A histidine near the end of a helix marks one edge of the site, beside a patch of leucine, valine and alanine ringed by charged side chains. The target was a DUF982 domain-containing protein from Rhizobium, possibly a single domain of it, and the binder was a helical miniprotein of 65 residues. All structures and binding outcomes here were predicted by computer, and none was tested experimentally.

Target sequence: MTTQWWDKTLMLETRQAGRAVAINSAERAADFLLNEWPAENTGEAYEDAKRAVLAAHEGRITAEEVREAIIKAAREDGVFVYGR

Starting binder: SLSSDEAILLLYLVEVTGDPREGRRIFRALAEHGMLRPAFVRSVIKGGEEAARELVRFVRKHLMQ

Co-folded model of the target and the binder:
């Protein structure tokens, strides 16, 4: 299994105040969505982001598409995204 | 903390069952029965959604009452 490194790092807030996480791979994204996502109420974009991570793992979509899906989920669920 | 392969496995289990709590229960059952060996985890995630569904059926039938 070859890890796909993203060209652009995604920086998101975490459940720990004052701490941000750098996400640069599908595997790290999976762990973040499952265990560190700081919203209690998740919506449809969050569910789409989970599917996107698996699609990227299977080679069906690009790392940029996953990054965009996670940003959309963050916007919908009120999770802060640092920089761009 | 989960290994990279374990994170992907857990995500498959959550998606296949449609329920984060059930996916985590299945993951825990695998861990409790010593089945989360790296080679096994890698083989399941390599087999994708279909392999994950078969694993869920196995766990429900044999490792959970």

The binder's first helix lay across the site, with Leu11 on the nonpolar patch and Ile8 and Tyr12 against the target's His57. Each mutant was built on the baseline, the best design so far, and compared with it. All mutations were in the binder.

The first mutant changed leucine 2 to aspartate. The leucine had only grazed target Asp31 and Asn35. By the model, this mutant was far more likely to bind, and it became the baseline. Asp2 made no lasting contact with the target, so the benefit was probably indirect: aspartate near the start of a helix can stabilize its first turn.

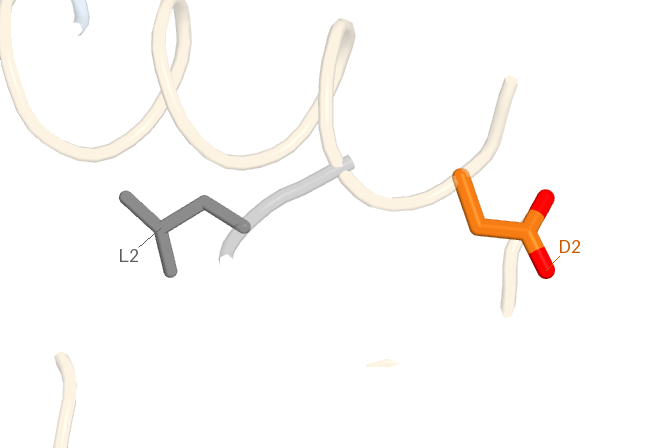
Leucine 2 to aspartate, with the old side chain in gray and the new in orange; target residues, blue in the close-ups, are too distant to appear here. Dashes in these pictures mark polar contacts in a single prediction; the description keeps to bonds found in a majority of the models.

Next came alanine 7 to leucine, isoleucine 8 to leucine and arginine 24 to aspartate. Ala7 had rested on target Asp31 and Ile8 on Glu27 and His57, while Arg24 hydrogen-bonded to Asn35 and the backbone of Leu34. The combination was predicted to be strongly deleterious, and no reliable complex emerged. Crowding at position 7 and the loss of arginine's hydrogen bonds were both plausible causes.

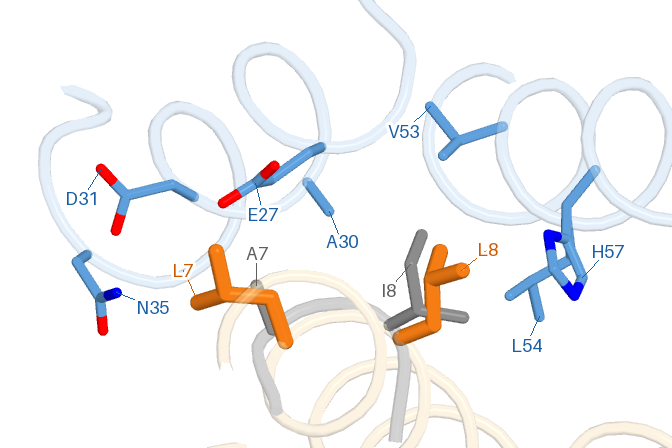
Isoleucine 8 and alanine 7, each to leucine, near target Glu27, Asp31 and His57.

Leucine 11 to phenylalanine altered the center of the interface, where the leucine fitted among target Ala30, Leu34, Lys50, Val53 and Leu54. The result was a much poorer predicted binder, which the model could not place with confidence. A rigid aromatic ring was probably too bulky for the space.

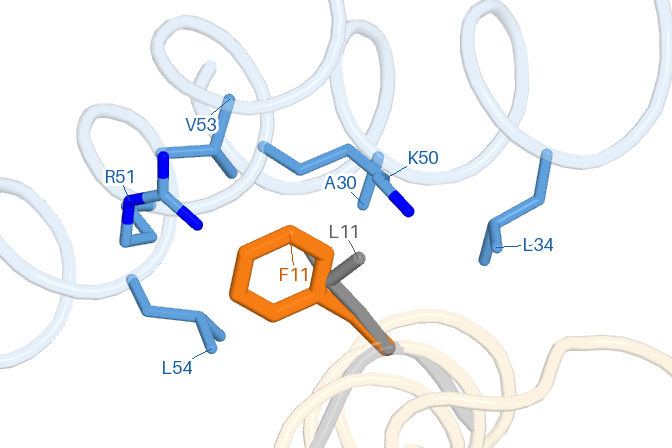
Leucine 11 to phenylalanine among target Ala30, Leu34, Val53 and Leu54.

Glutamate 54 to lysine reversed a charge in the binder's fourth helix, at a position without persistent target contacts. This was expected to hurt binding. The lysine also stayed clear of the target, leaving the decline unexplained.

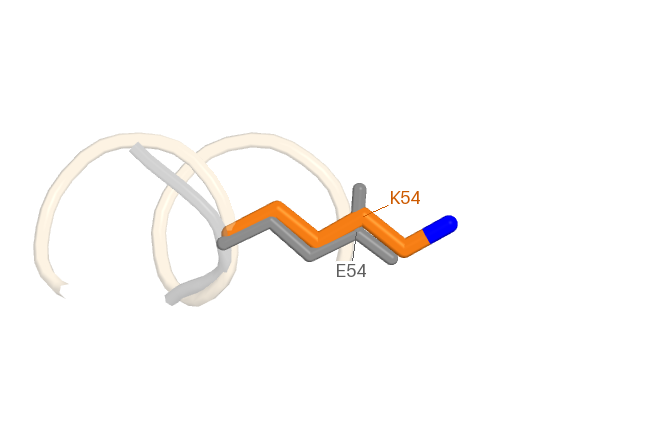
Glutamate 54 to lysine, with no target residue close enough to draw.

Another mutant combined aspartate 2 to asparagine, alanine 7 to isoleucine and isoleucine 8 to methionine. Asp2 had no regular partner, Ala7 touched target Asp31, and Ile8 touched Glu27 and His57. The model made binding far less likely. Ile7 added a contact with target Ala30 and Met8 kept its predecessor's partners, but target His57 lost its packing with Tyr12 and its hydrogen bond to the backbone of Ile45. The new side chains may have nudged the binder out of position.

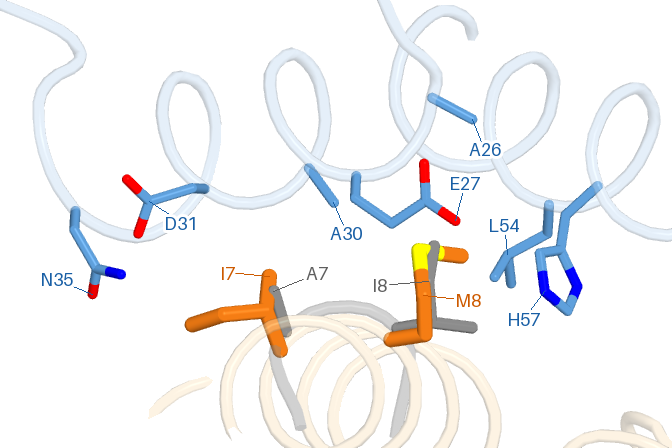
Isoleucine 8 to methionine and alanine 7 to isoleucine, near target Glu27, Ala30, Asp31 and His57.

Leucine 10 to phenylalanine was then tried with isoleucine 45 to threonine and glutamate 49 to arginine. Leu10 had leaned on target Leu34, Ile45 had packed and hydrogen-bonded with His57, and Glu49 had brushed Glu58. Predicted binding suffered greatly, and the docking became uncertain. Either nonpolar contact might have been disturbed, but this mutant could not show which.

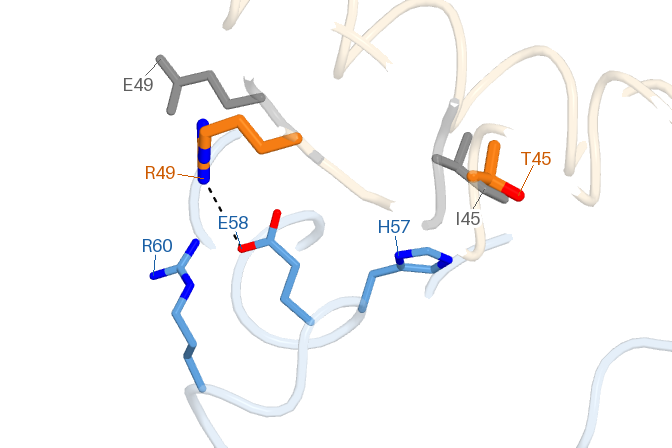
Glutamate 49 to arginine and isoleucine 45 to threonine, beside target His57 and Glu58.

The following mutant joined alanine 7 to serine, valine 16 to leucine and glutamate 54 to lysine. Of the old residues, only Ala7 consistently met the target, at Asp31. This was a much better predicted binder and became the baseline, with all three mutations carried forward. Ser7 touched target Ala30 as well as Asp31, while the binder's Leu16 and Lys54 had no regular target contacts. Elsewhere, Val14 now packed against target Leu34 and the backbone of Glu49 hydrogen-bonded to Glu58, although Asp5 approached the like-charged Glu27. The binder may have settled more closely onto the site. No single mutation could be credited, and the lysine alone had been unfavorable.

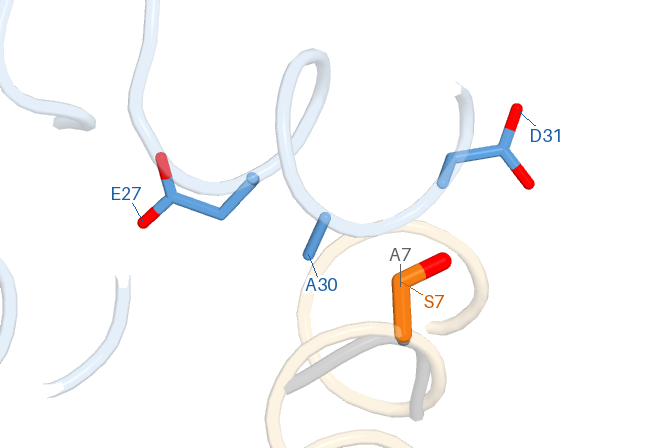
Alanine 7 to serine, beside target Glu27, Ala30 and Asp31.

Valine 14 to threonine replaced a methyl group with a hydroxyl in a side chain that packed against target Leu34. The mutation was predicted to be deleterious. Threonine scarcely reached that leucine, suggesting that the contact depended on nonpolar surface as well as size.

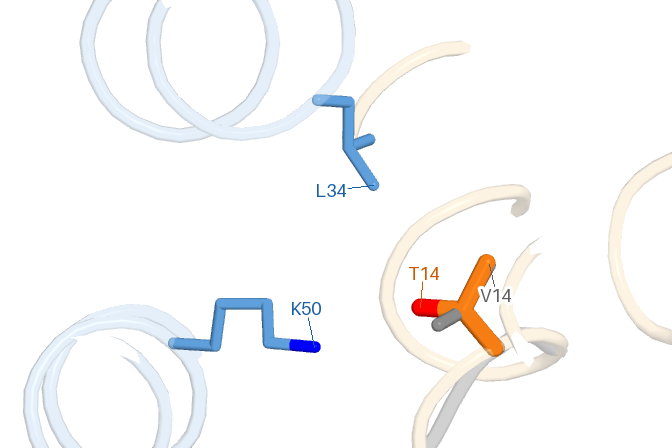
Valine 14 to threonine, near target Leu34 and Lys50.

Serine 7 to aspartate, leucine 11 to isoleucine and glutamate 15 to lysine were made together. Ser7 had adjoined target Ala30 and Asp31, and Leu11 had covered the central patch. Glu15 had packed on target Lys50 and Leu54 and formed a salt bridge with that lysine, despite nearby Glu47. This mutant was far less likely to bind, by the model, and had no dependable binding mode. It may have set like charges against target Asp31 and Lys50, while also reshaping the central contact.

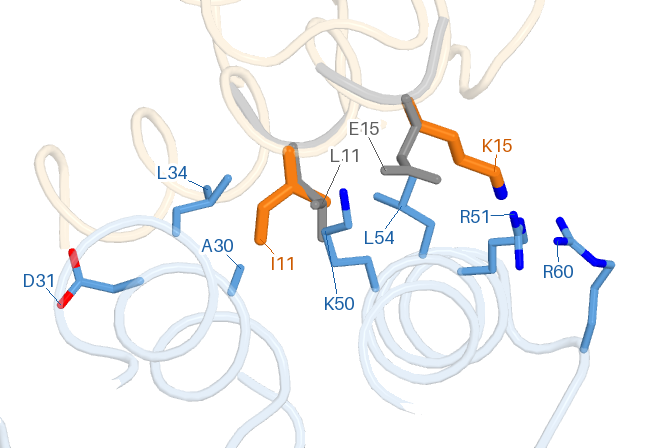
Leucine 11 to isoleucine and glutamate 15 to lysine, near target Leu34, Lys50 and Leu54.

Tyrosine 12 to arginine came with glutamate 15 to leucine and arginine 24 to aspartate. Tyr12 had lain against target Leu54 and His57 and hydrogen-bonded to Glu58, Glu15 had paired with Lys50, and Arg24 had bonded to Leu34 and Asn35. The set was expected to hurt badly, and the model found no convincing arrangement. Removing polar anchors on both sides of the patch probably contributed.

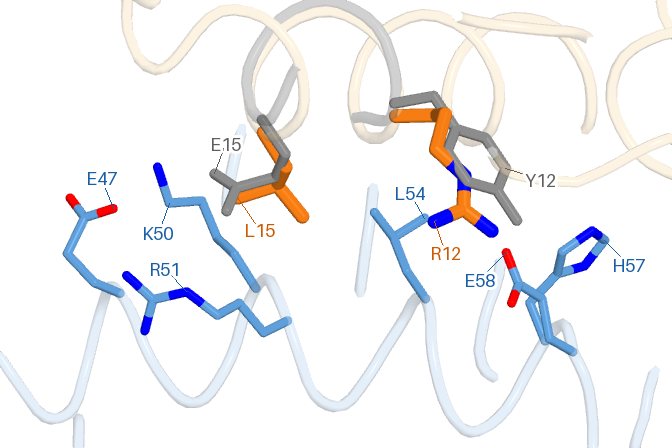
Glutamate 15 to leucine and tyrosine 12 to arginine, near target Lys50, Leu54, His57 and Glu58.

Isoleucine 8 to tyrosine, leucine 10 to alanine and glutamate 49 to glutamine formed the next mutant. The old residues had met the target at Glu27 and His57, at Leu34, and at Glu58, respectively. Predicted binding fell steeply, and the binder's position was unresolved. Tyrosine may have crowded one side while alanine left a gap on the other.

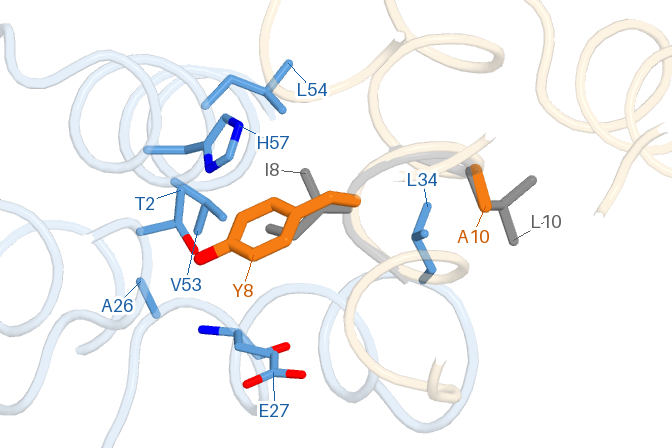
Isoleucine 8 to tyrosine and leucine 10 to alanine, near target Glu27, Leu34 and His57.

Serine 7 to threonine was combined with tyrosine 12 to glutamine and glutamate 49 to alanine. Ser7 had touched target Ala30 and Asp31, Tyr12 had spanned Leu54, His57 and Glu58, and Glu49's backbone had bonded to Glu58. The prediction was strongly unfavorable, again without a trustworthy complex. Losing the aromatic ring or adding a branch at position 7 could have been responsible.

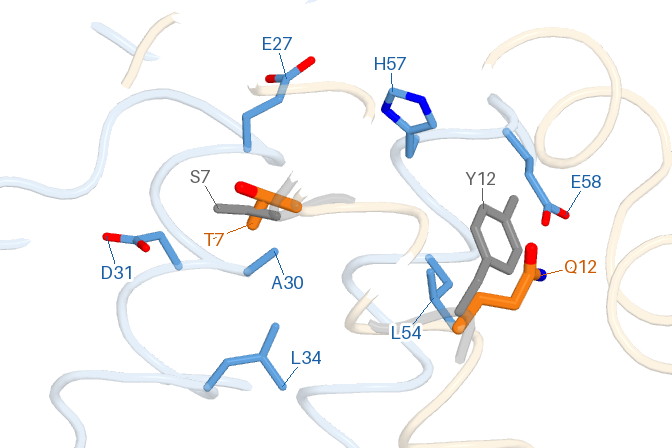
Serine 7 to threonine and tyrosine 12 to glutamine, near target Ala30, Asp31, His57 and Glu58.

Leucine 10 to alanine, valine 14 to alanine and arginine 24 to glutamate all changed residues that contacted target Leu34, with the arginine also bonding to Asn35. Together they gave a far poorer predicted binder. Ala10 only skimmed Leu34, Ala14 and Glu24 lost steady contact, and Ser7 slipped off target Ala30. This side of the interface had apparently lost much of its support.

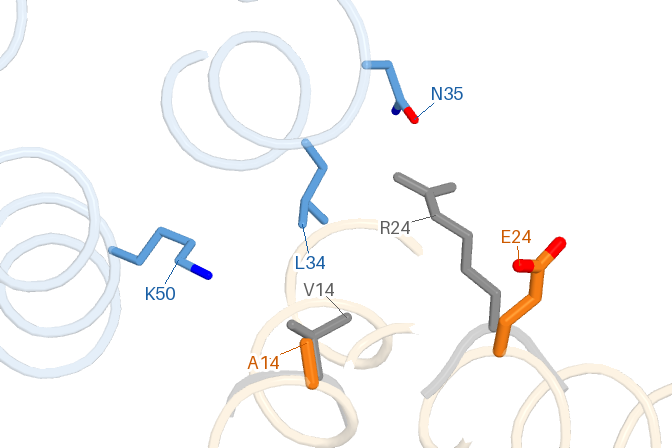
Arginine 24 to glutamate and valine 14 to alanine, near target Leu34 and Asn35.

Isoleucine 45 to leucine moved the branch point of a side chain resting on target His57, to which its backbone also hydrogen-bonded. The model judged binding less likely. Leucine kept the packing but lost the hydrogen bond, so isoleucine's shape may have helped to position the main chain.

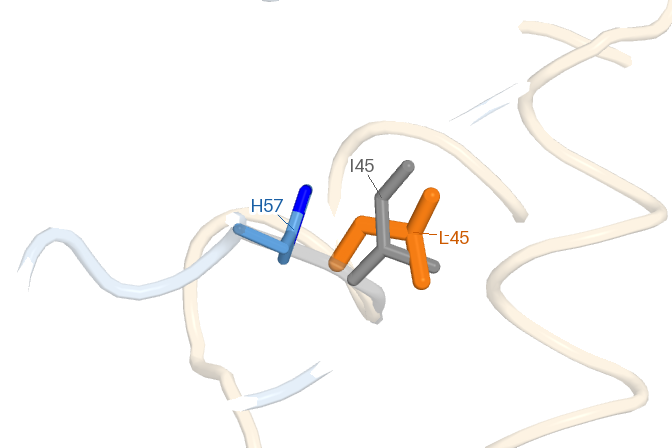
Isoleucine 45 to leucine, beside target His57.

Glutamate 49 to arginine was also tried alone, at the residue whose backbone bonded to target Glu58. It was predicted to be neutral and was not kept. The bond survived, as might be expected of an interaction that did not use the side chain.

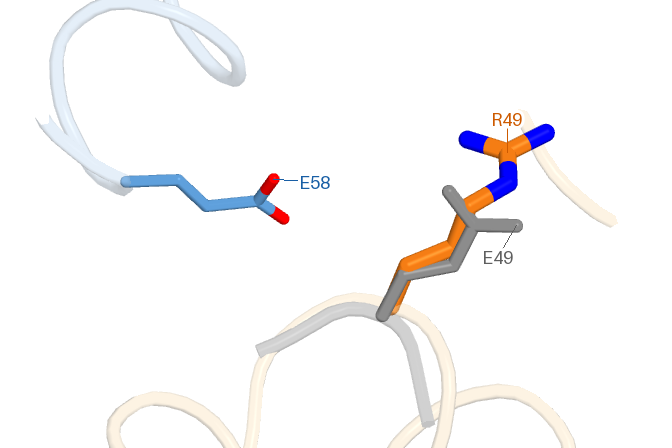
Glutamate 49 to arginine, beside target Glu58.

Leucine 10 to phenylalanine, by itself, enlarged a side chain lying against target Leu34. This mutation was predicted to be highly deleterious. The ring still packed on Leu34, but the binder's Arg24 lost its hydrogen bond to that residue's backbone. The extra bulk may have displaced the arginine.

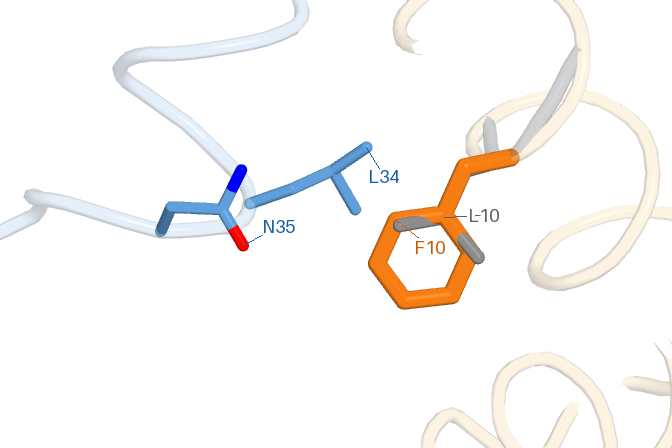
Leucine 10 to phenylalanine, near target Leu34 and Asn35.

Arginine 24 to serine shortened the side chain that hydrogen-bonded to target Asn35 and the Leu34 backbone. It was expected to hurt binding. Serine made no sustained contact, presumably because it could not span the gap.

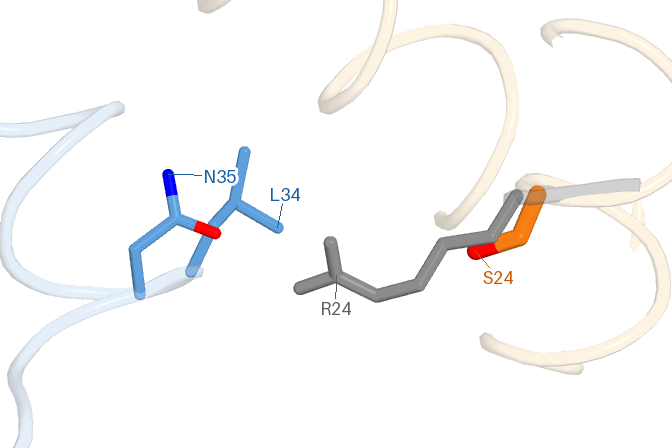
Arginine 24 to serine, near target Leu34 and Asn35.

The best design therefore carried leucine 2 to aspartate, alanine 7 to serine, valine 16 to leucine and glutamate 54 to lysine. It was a far better predicted binder than the starting design, with a confidently modelled interface.

Final binder: SDSSDESILLLYLVELTGDPREGRRIFRALAEHGMLRPAFVRSVIKGGEEAARKLVRFVRKHLMQ

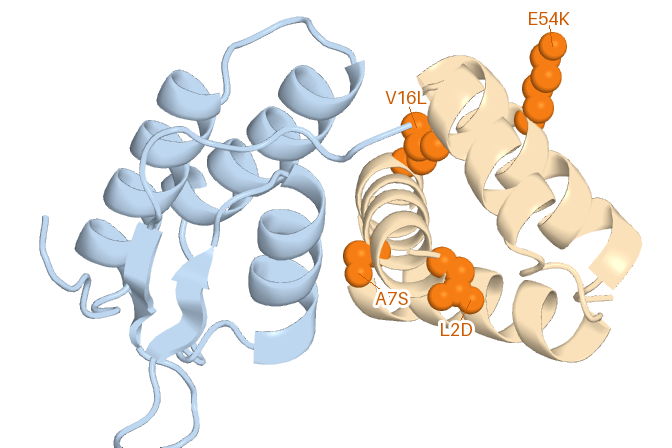
The final complex, with the target in pale blue, the binder in pale orange and the mutated side chains as orange spheres.

For this target, the predictions favored closely fitting aliphatic side chains on the binder: leucine at 11 on the central patch, leucine at 10 and valine at 14 against target Leu34, and isoleucine at 45 against His57. Around these they favored arginine at 24, reaching target Leu34 and Asn35, and aspartate at 2, outside the contact surface. Position 49 bonded through its backbone and accepted either charge. A small residue at 7, isoleucine at 8, tyrosine at 12 and glutamate at 15 opposite target Lys50 also appeared suitable, though these were changed only in combinations. The substitutions to avoid, by the model, were phenylalanine at 10 or 11, polar threonine at 14, leucine at 45, and short or acidic side chains at 24.